Biochemist: The target is the bacterial small ribosomal subunit protein uS17, and the binder covers a surface made mostly of β-strands, where threonines and greasy side chains sit beside lysines and an arginine. Here is the target: MAETIESSERANRKTREGTVVSNKMDKTAVVAVIERVRHPKYAKFVMRTKKLYAHDETNDVNIGDKVRVMETRPLSKNKRWRVVEVLERAK
The starting binder, a 90-residue minibinder, is: PESEEEYRDRVEEFTALMRFLLIKVLKGQLSVGDFVFNMREQAEEYNLMMRNVIRIVRRLMRELEKEYPSKGRTFRELREALREVRREAQ

Modelled complex:
């Protein structure tokens, strides 16, 4: 019973797909994604750009690459994602 | 003071972000209104003058029109929105 719950939790880590907008930091890619957020002043939703800081162990992503990132435990204050797949290379 | 290389890096990052957003618009995943909202917010974050932002976006639109030739109406809507943004910036 507890084994099933633990396995399900690991399998349910969030993934996001987005585009690399910076790779200037060592082993860190800045990935742009879109999220639906509640407007702080009005009772409306807007689509807003969010930047995710993802670990890239190989330093192999380039600006413009479409990548998949997966949620991980926080590696630093703002870095809680890692690059798991390059979906499309920029050319 | 910022070097030419640092400025180029900021512009490169901003350009990649605008391409990402424009593709979302072309795929129907982001409205033109939401694109403009994000363009303005990111222009401020990247400390770029709106005149330069519009020039970058127009260049990207020309490039993307080759990949999305059937989206003429969407490009016309984007162009009109950019003209309005430019008028408001003057």
């Amino acid at each position: 019973m507890a084994e099933t719950i633990e396995s399900s939790e690991r399998a349910n880590r969030k993934t996001r797909e987005g585009t690399v907008v910076s790779n200037k930091m060592d082993k860190t890619a800045v990935v742009a994604v879109i999220e639906r957020v509640r407007h702080p002043k009005y009772a409306k939703f807007v689509m807003r750009t969010k930047k995710l800081y993802a670990h890239d162990e190989t330093n192999d992503v380039n600006i413009g690459d479409k990548v998949r990132v997966m949620e991980t435990r926080p590696l630093s204050k703002n870095k809680r994602w890692r690059v798991v797949e390059v979906l499309e290379r920029a050319k | 003071p910022e070097s030419e290389e640092e400025y180029r890096d900021r512009v490169e990052e901003f350009t990649a972000l605008m391409r990402f957003l424009l593709i979302k618009v072309l795929k129907g995943q982001l409205s033109v209104g939401d694109f403009v909202f994000n363009m303005r917010e990111q222009a401020e974050e990247y400390n770029l003058m709106m005149r330069n932002v519009i020039r970058i976006v127009r260049r990207l639109m020309r490039e993307l029109e080759k990949e999305y030739p059937s989206k003429g109406r969407t490009f016309r809507e984007l162009r009109e929105a950019l003209r309005e943004v430019r008028r408001e910036a003057q």
What holds the two together at the outset?

Structural biologist: Two binder helices and the loop between them. On helix 1, Glu13, Ala16 and Leu17 lie against the target's Val21, and Phe20 covers Thr19, Ala32, Val33 and Ile34. Leu30, in the loop, meets the target's Met47. On helix 2, Asn38 hydrogen-bonds to Thr49 and to the backbone of Met47 and Thr49, Glu41 pairs with Arg48, and Glu45 and Tyr46 reach Lys51. All of this is computed: no lab has measured anything here, and each effect is called from how a structure prediction model scores the interface.

Biochemist: The first step is N38V, in the middle of helix 2. Is it likely to make the binder stickier toward the target?

Structural biologist: No, it is predicted to be much less sticky, so the parent stays. Asn38 makes several hydrogen bonds to the strand carrying Met47 and Thr49. With valine, the model no longer settles on a binding arrangement. Valine's side chain cannot hydrogen-bond, which probably explains the loss.

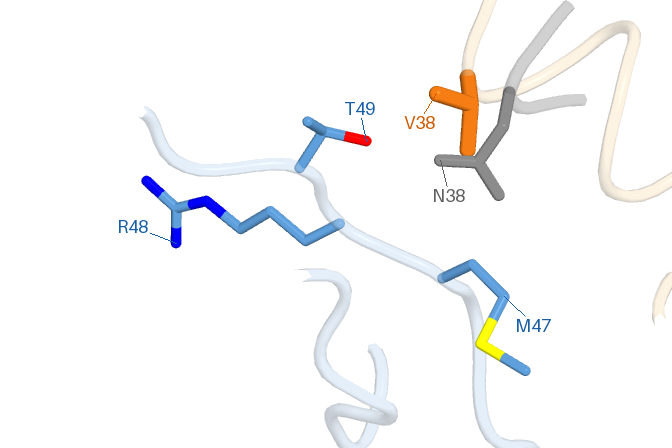
N38V, with the old side chain in gray, the new one in orange and the target's Met47, Arg48 and Thr49 in blue. In every panel, a dashed line is a polar contact in that particular model; a bond that most other predictions lack is treated as absent in the text.

Biochemist: Next, F20W on helix 1 together with N38T on helix 2. Does the pair bring about stronger binding than the parent's?

Structural biologist: No, predicted binding weakens by a large margin, and the parent is kept. Phe20 covers the target's Thr19, Ala32, Val33 and Ile34, while Asn38 bonds to Met47 and Thr49. Neither replacement gets a reliable placement, so there are no new contacts to read. Threonine is polar but lacks asparagine's amide, which may matter; the pair can't tell us which mutation does the harm.

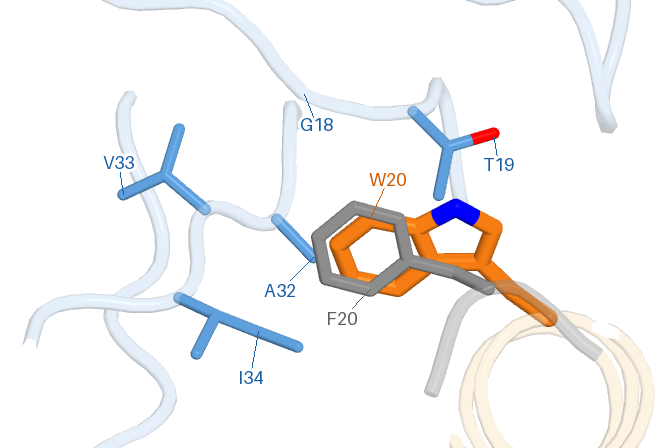
F20W from the double mutation, shown with the target's Gly18, Thr19, Ala32, Val33 and Ile34.

Biochemist: Now E12Q on helix 1, combined with N38V. Does this raise, lower or preserve binding?

Structural biologist: It lowers it, again by a lot in the prediction, and the parent stands. Glu12 only grazes the target's Lys24 here, whereas Asn38 is a central hydrogen-bonding residue. The model finds no dependable pose for the double mutant. N38V alone gives the same large drop, so it could account for this one; the contribution of E12Q remains unknown.

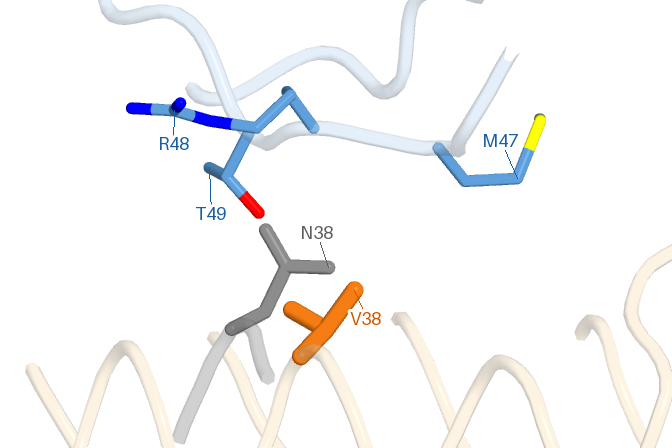
N38V from the double mutation, shown with the target's Met47, Arg48 and Thr49.

Biochemist: Take L17F, on the target-facing side of helix 1. Does binding rise?

Structural biologist: No, it is predicted to fall steeply, so we keep the parent. Leu17 rests on the target's Val21 and Thr49. Phe17 lies instead against Ala32, Thr49 and Lys51, and neighbouring Ala16 loses its own contact with Val21. The larger ring probably doesn't fit in leucine's place without shifting the helix.

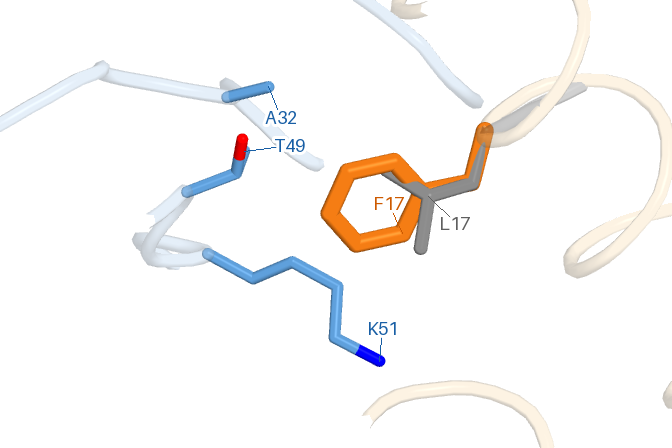
L17F, with the old binder laid onto the new pose and the target's Ala32, Thr49 and Lys51 drawn.

Biochemist: The next step is F20Q, one turn further along helix 1. Would that make the binder stickier?

Structural biologist: No, likely less sticky, and the parent carries on. Phe20 spreads over Thr19, Ala32, Val33 and Ile34 of the target; Gln20 keeps only Thr19. A polar side chain is presumably a poor match for the hydrophobic part of that patch.

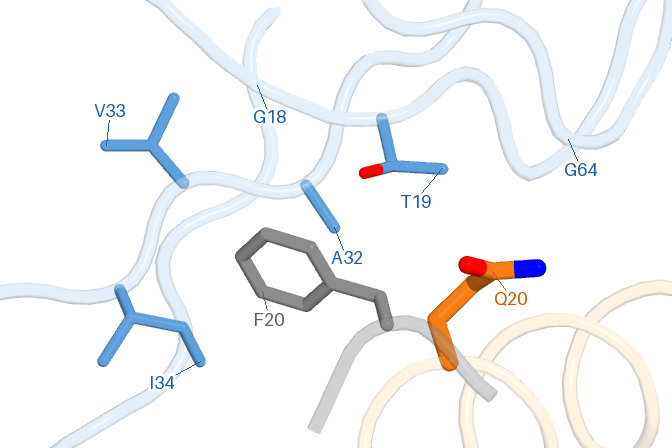
F20Q, shown with the target's Gly18, Thr19, Ala32, Val33, Ile34 and Gly64.

Biochemist: What about A16L, also on helix 1? Does it give stronger binding than the parent has?

Structural biologist: No, binding is predicted to weaken, so A16L is dropped. The small Ala16 sits on the target's Val21. Leu16 touches Ile63 instead, and Glu13 next door loses Ser22. Leucine's extra bulk seems to be more than this close spot accommodates.

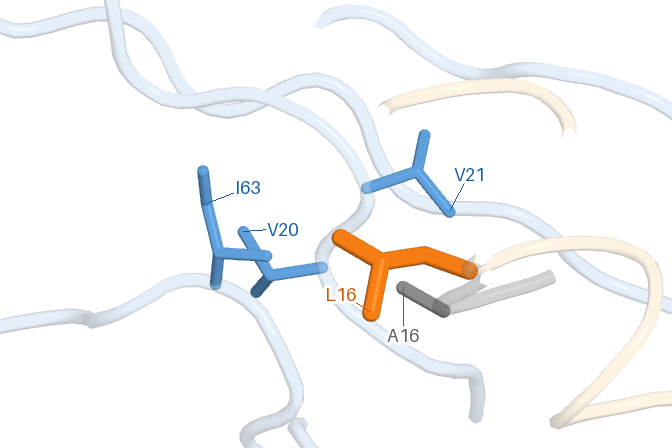
A16L, shown with the target's Val20, Val21 and Ile63.

Biochemist: Then F37Y, on helix 2 beside Asn38. Does it raise, lower or preserve binding?

Structural biologist: It roughly preserves it, by the prediction, and the parent remains. Phe37 lies against the target's Arg48. Tyr37 makes only light contact with His39, Val46, Met47 and Arg48. Both are aromatic and similar in size, which may be why so little changes.

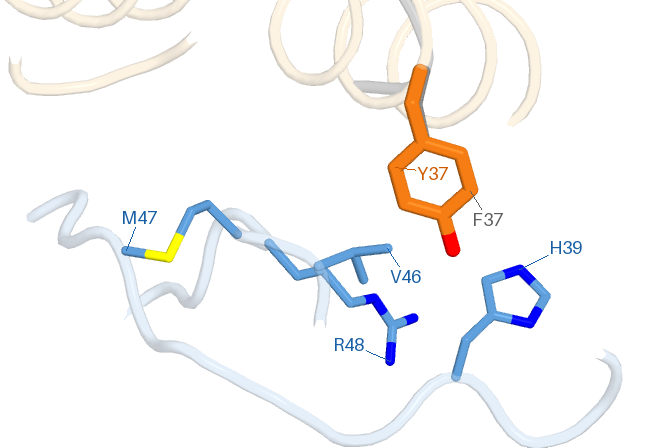
F37Y, shown with the target's His39, Val46, Met47 and Arg48.

Biochemist: Another pair: E13V on helix 1 and E45Q on helix 2. Does binding rise?

Structural biologist: No, it is expected to fall, and neither mutation is kept. Glu13 rests on the target's Val21 and Ser22, but Val13 has no lasting contact. Glu45 pairs with Lys51, while Gln45 merely brushes Arg48. Asp34 gains a hydrogen bond to the backbone of Met47, yet that doesn't rescue the design. Removing two negative charges near a basic surface is a plausible cause, though the pair leaves their shares unresolved.

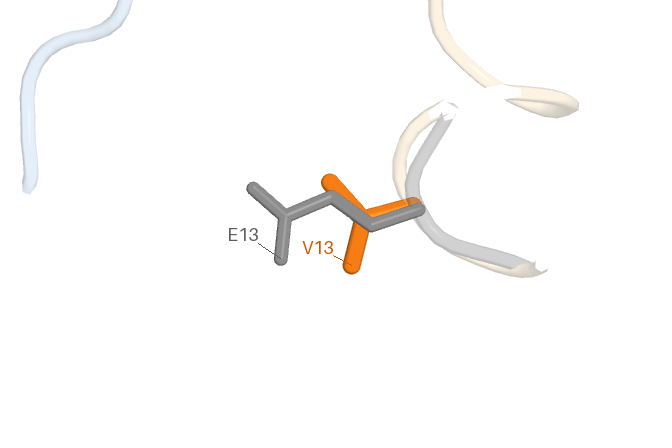
E13V from the double mutation, with the old binder laid onto the new pose; no target residue is close enough to be drawn.

Biochemist: Consider E2I, in the loop at the start of the binder. Is it likely to be stickier?

Structural biologist: No, likely about unchanged, so the parent is retained. Neither Glu2 nor Ile2 has a steady contact with the target. A residue away from the interface would be expected to have little direct influence.

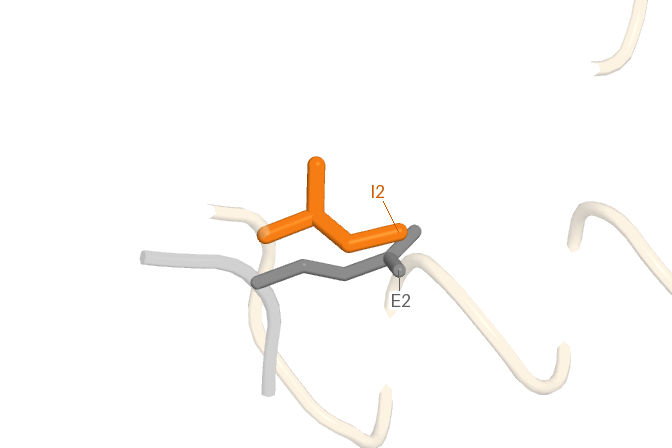
E2I, with the old binder laid onto the new pose; no target residue is close enough to be drawn.

Biochemist: Now K24H, toward the end of helix 1. That is the binder's Lys24, not the target's. Does the mutation bring about stronger binding?

Structural biologist: Yes, stronger binding is predicted, and K24H becomes part of the new parent. The binder's Lys24 has no steady partner on the target, whereas His24 lies against the target's Ile34. An aromatic ring probably suits that hydrophobic neighbour better than lysine's charged chain.

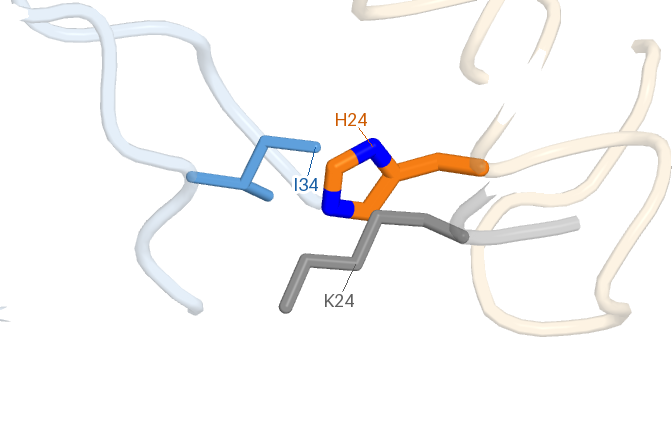
K24H in the binder, shown with the target's Ile34.

Biochemist: On this parent, try E12K on helix 1. Does it raise, lower or preserve binding?

Structural biologist: It lowers it, according to the model, and the parent is unchanged. In this parent, Glu12 forms a salt bridge with the target's Lys24 and touches Ile63. Lys12 keeps Ile63 but gives up the salt bridge, and Glu13 loses its own pairing with Lys51. Placing a positive charge near the target's lysine likely replaces attraction with repulsion.

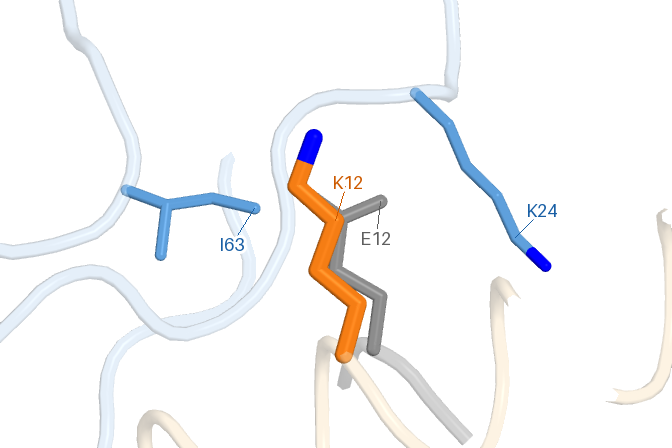
E12K in the binder, shown with the target's Lys24 and Ile63.

Biochemist: Next is L30I, in the loop between the helices. Does binding rise?

Structural biologist: Yes, it is predicted to rise, so L30I joins K24H in the parent. Leu30 and Ile30 both rest on the target's Ile34 and Met47, so the direct contacts look alike. Asp34 also gains a hydrogen bond to Met47's backbone. That may help, but the same bond appears in the weaker E13V and E45Q design, so it isn't enough by itself.

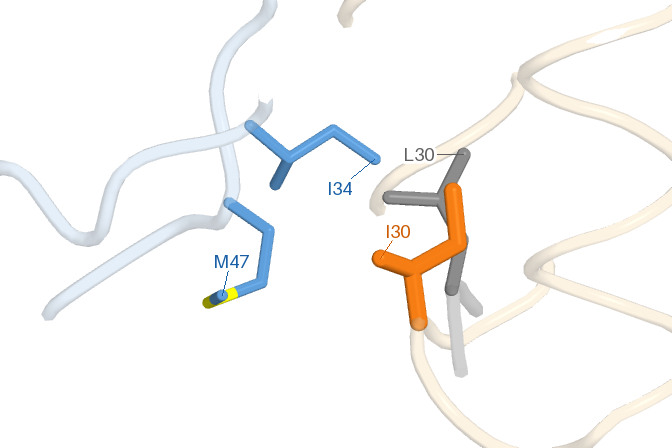
L30I, shown with the target's Ile34 and Met47.

Biochemist: Then two changes on helix 1, L17I and F20M. Is the binder likely to be stickier with both?

Structural biologist: Yes, likely stickier, and both enter the parent. Ile17 stays on the target's Val21, as Leu17 does. Met20 keeps Thr19, Ala32 and Ile34 but lets go of Val33. The contact list doesn't explain the gain. Both replacements do remain hydrophobic, in keeping with the surface, but the credit can't be divided between them.

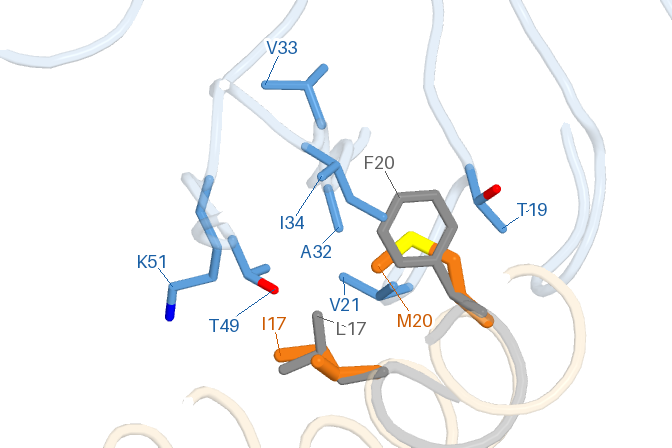
L17I and F20M, shown with the target's Thr19, Val21, Ala32, Val33, Ile34, Thr49 and Lys51.

Biochemist: With methionine now at position 20, M20H is the next step. Does it give stronger binding than the parent's?

Structural biologist: No, predicted binding weakens, and Met20 stays. His20 still covers Thr19, Ala32 and Ile34, and even adds a hydrogen bond to Thr19. The likely trouble is polarity in a mostly hydrophobic patch, a problem that F20Q shares.

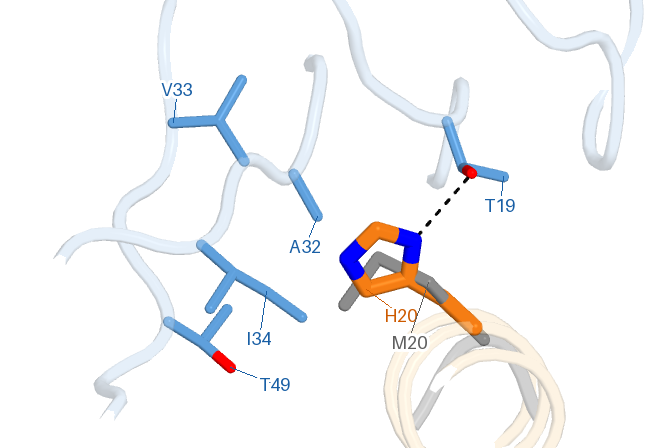
M20H, shown with the target's Thr19, Ala32, Val33, Ile34 and Thr49.

Biochemist: Back to position 13 on helix 1, with E13F. Does it raise, lower or preserve binding?

Structural biologist: It lowers it, with a large predicted drop, so the parent keeps Glu13. That glutamate touches Val21 and Ser22 and forms a salt bridge with the target's Lys51. Phe13 still touches all three but cannot pair with the lysine's charge, probably a real cost. Tyr46 also loses its hydrogen bond to Lys51, and a new salt bridge from Asp9 to the target's Lys24 doesn't make up for it.

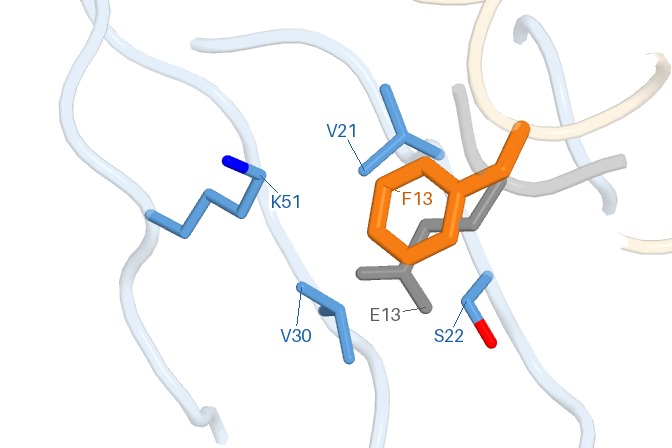
E13F, shown with the target's Val21, Ser22, Val30 and Lys51.

Biochemist: Now M20L on helix 1 along with Y46E on helix 2. Does binding rise?

Structural biologist: No, it is predicted to fall, and the parent holds. Leu20 keeps Thr19 and Ile34 but loses Ala32. Glu46 trades Tyr46's hydrogen bond to Lys51 for a salt bridge, and Ile30 loses its contact with Ile34. Thinner hydrophobic coverage may contribute, but the two mutations can't be separated.

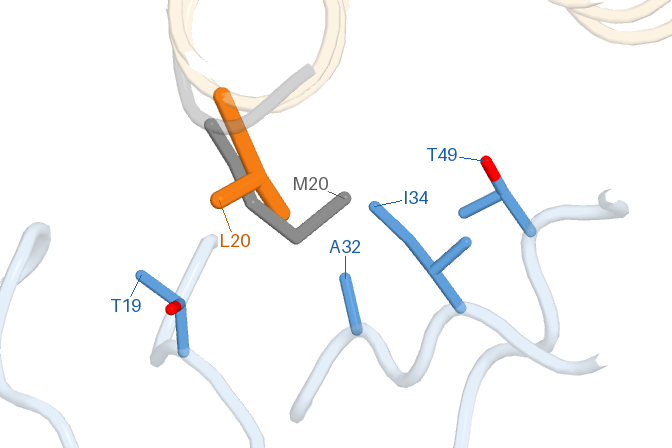
M20L from the double mutation, shown with the target's Thr19, Ala32, Ile34 and Thr49.

Biochemist: And E13W, at position 13 again. Is that likely to be stickier?

Structural biologist: No, likely far less sticky, and the parent is kept. Trp13 hydrogen-bonds to Ser22 and touches Val30, but it gives up Val21 and the salt bridge with Lys51. As with phenylalanine, a large uncharged ring is probably a poor substitute for glutamate's negative charge.

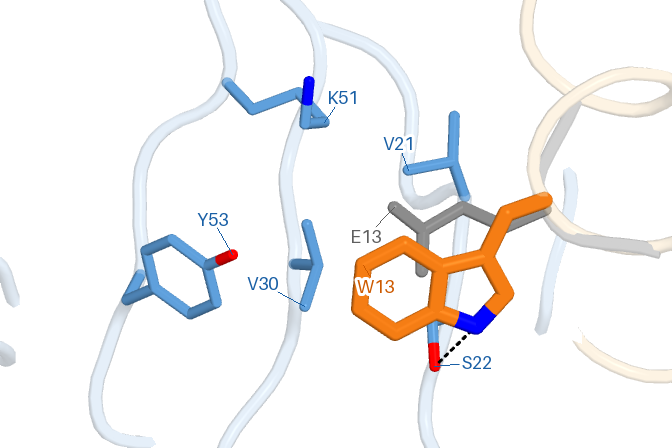
E13W, shown with the target's Val21, Ser22, Val30, Lys51 and Tyr53.

Biochemist: So which design comes out on top?

Structural biologist: The parent with L17I, F20M, K24H and L30I, which is predicted to be far better than the starting binder. Its sequence is: PESEEEYRDRVEEFTAIMRMLLIHVLKGQISVGDFVFNMREQAEEYNLMMRNVIRIVRRLMRELEKEYPSKGRTFRELREALREVRREAQ

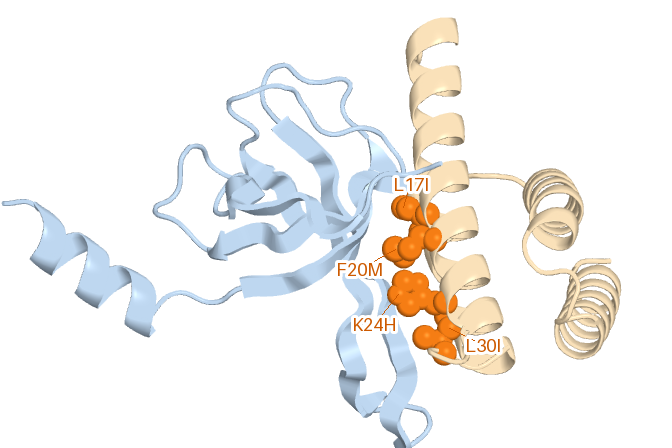
The whole final complex, with the target in pale blue, the binder in pale orange and the side chains that differ from the start as orange spheres.

Biochemist: What does this target want from a binder, then?

Structural biologist: The predictions favor hydrophobic side chains facing Thr19, Val21, Ala32 and Ile34. Position 20 does best with methionine, tested alongside L17I; glutamine and histidine both do worse there. Position 17 accepts isoleucine in that same pair, but phenylalanine is badly tolerated. Position 16 should stay small, position 30 favors isoleucine over leucine, and position 24 prefers histidine to lysine.

Biochemist: And the polar and charged positions?

Structural biologist: Keep Asn38, whose hydrogen bonds reach Met47 and Thr49; every design that replaces it does far worse, though only N38V is tested alone. Keep negative charge facing the basic residues: Glu12 toward the target's Lys24, Glu13 toward Lys51 and, judging by contacts alone, Glu41 toward Arg48. Avoid a positive charge at 12 and bulky aromatics at 13. Tyr46 also reaches Lys51, but it is changed only alongside M20L, so its importance stays open. Whether any of these designs really binds is still unknown.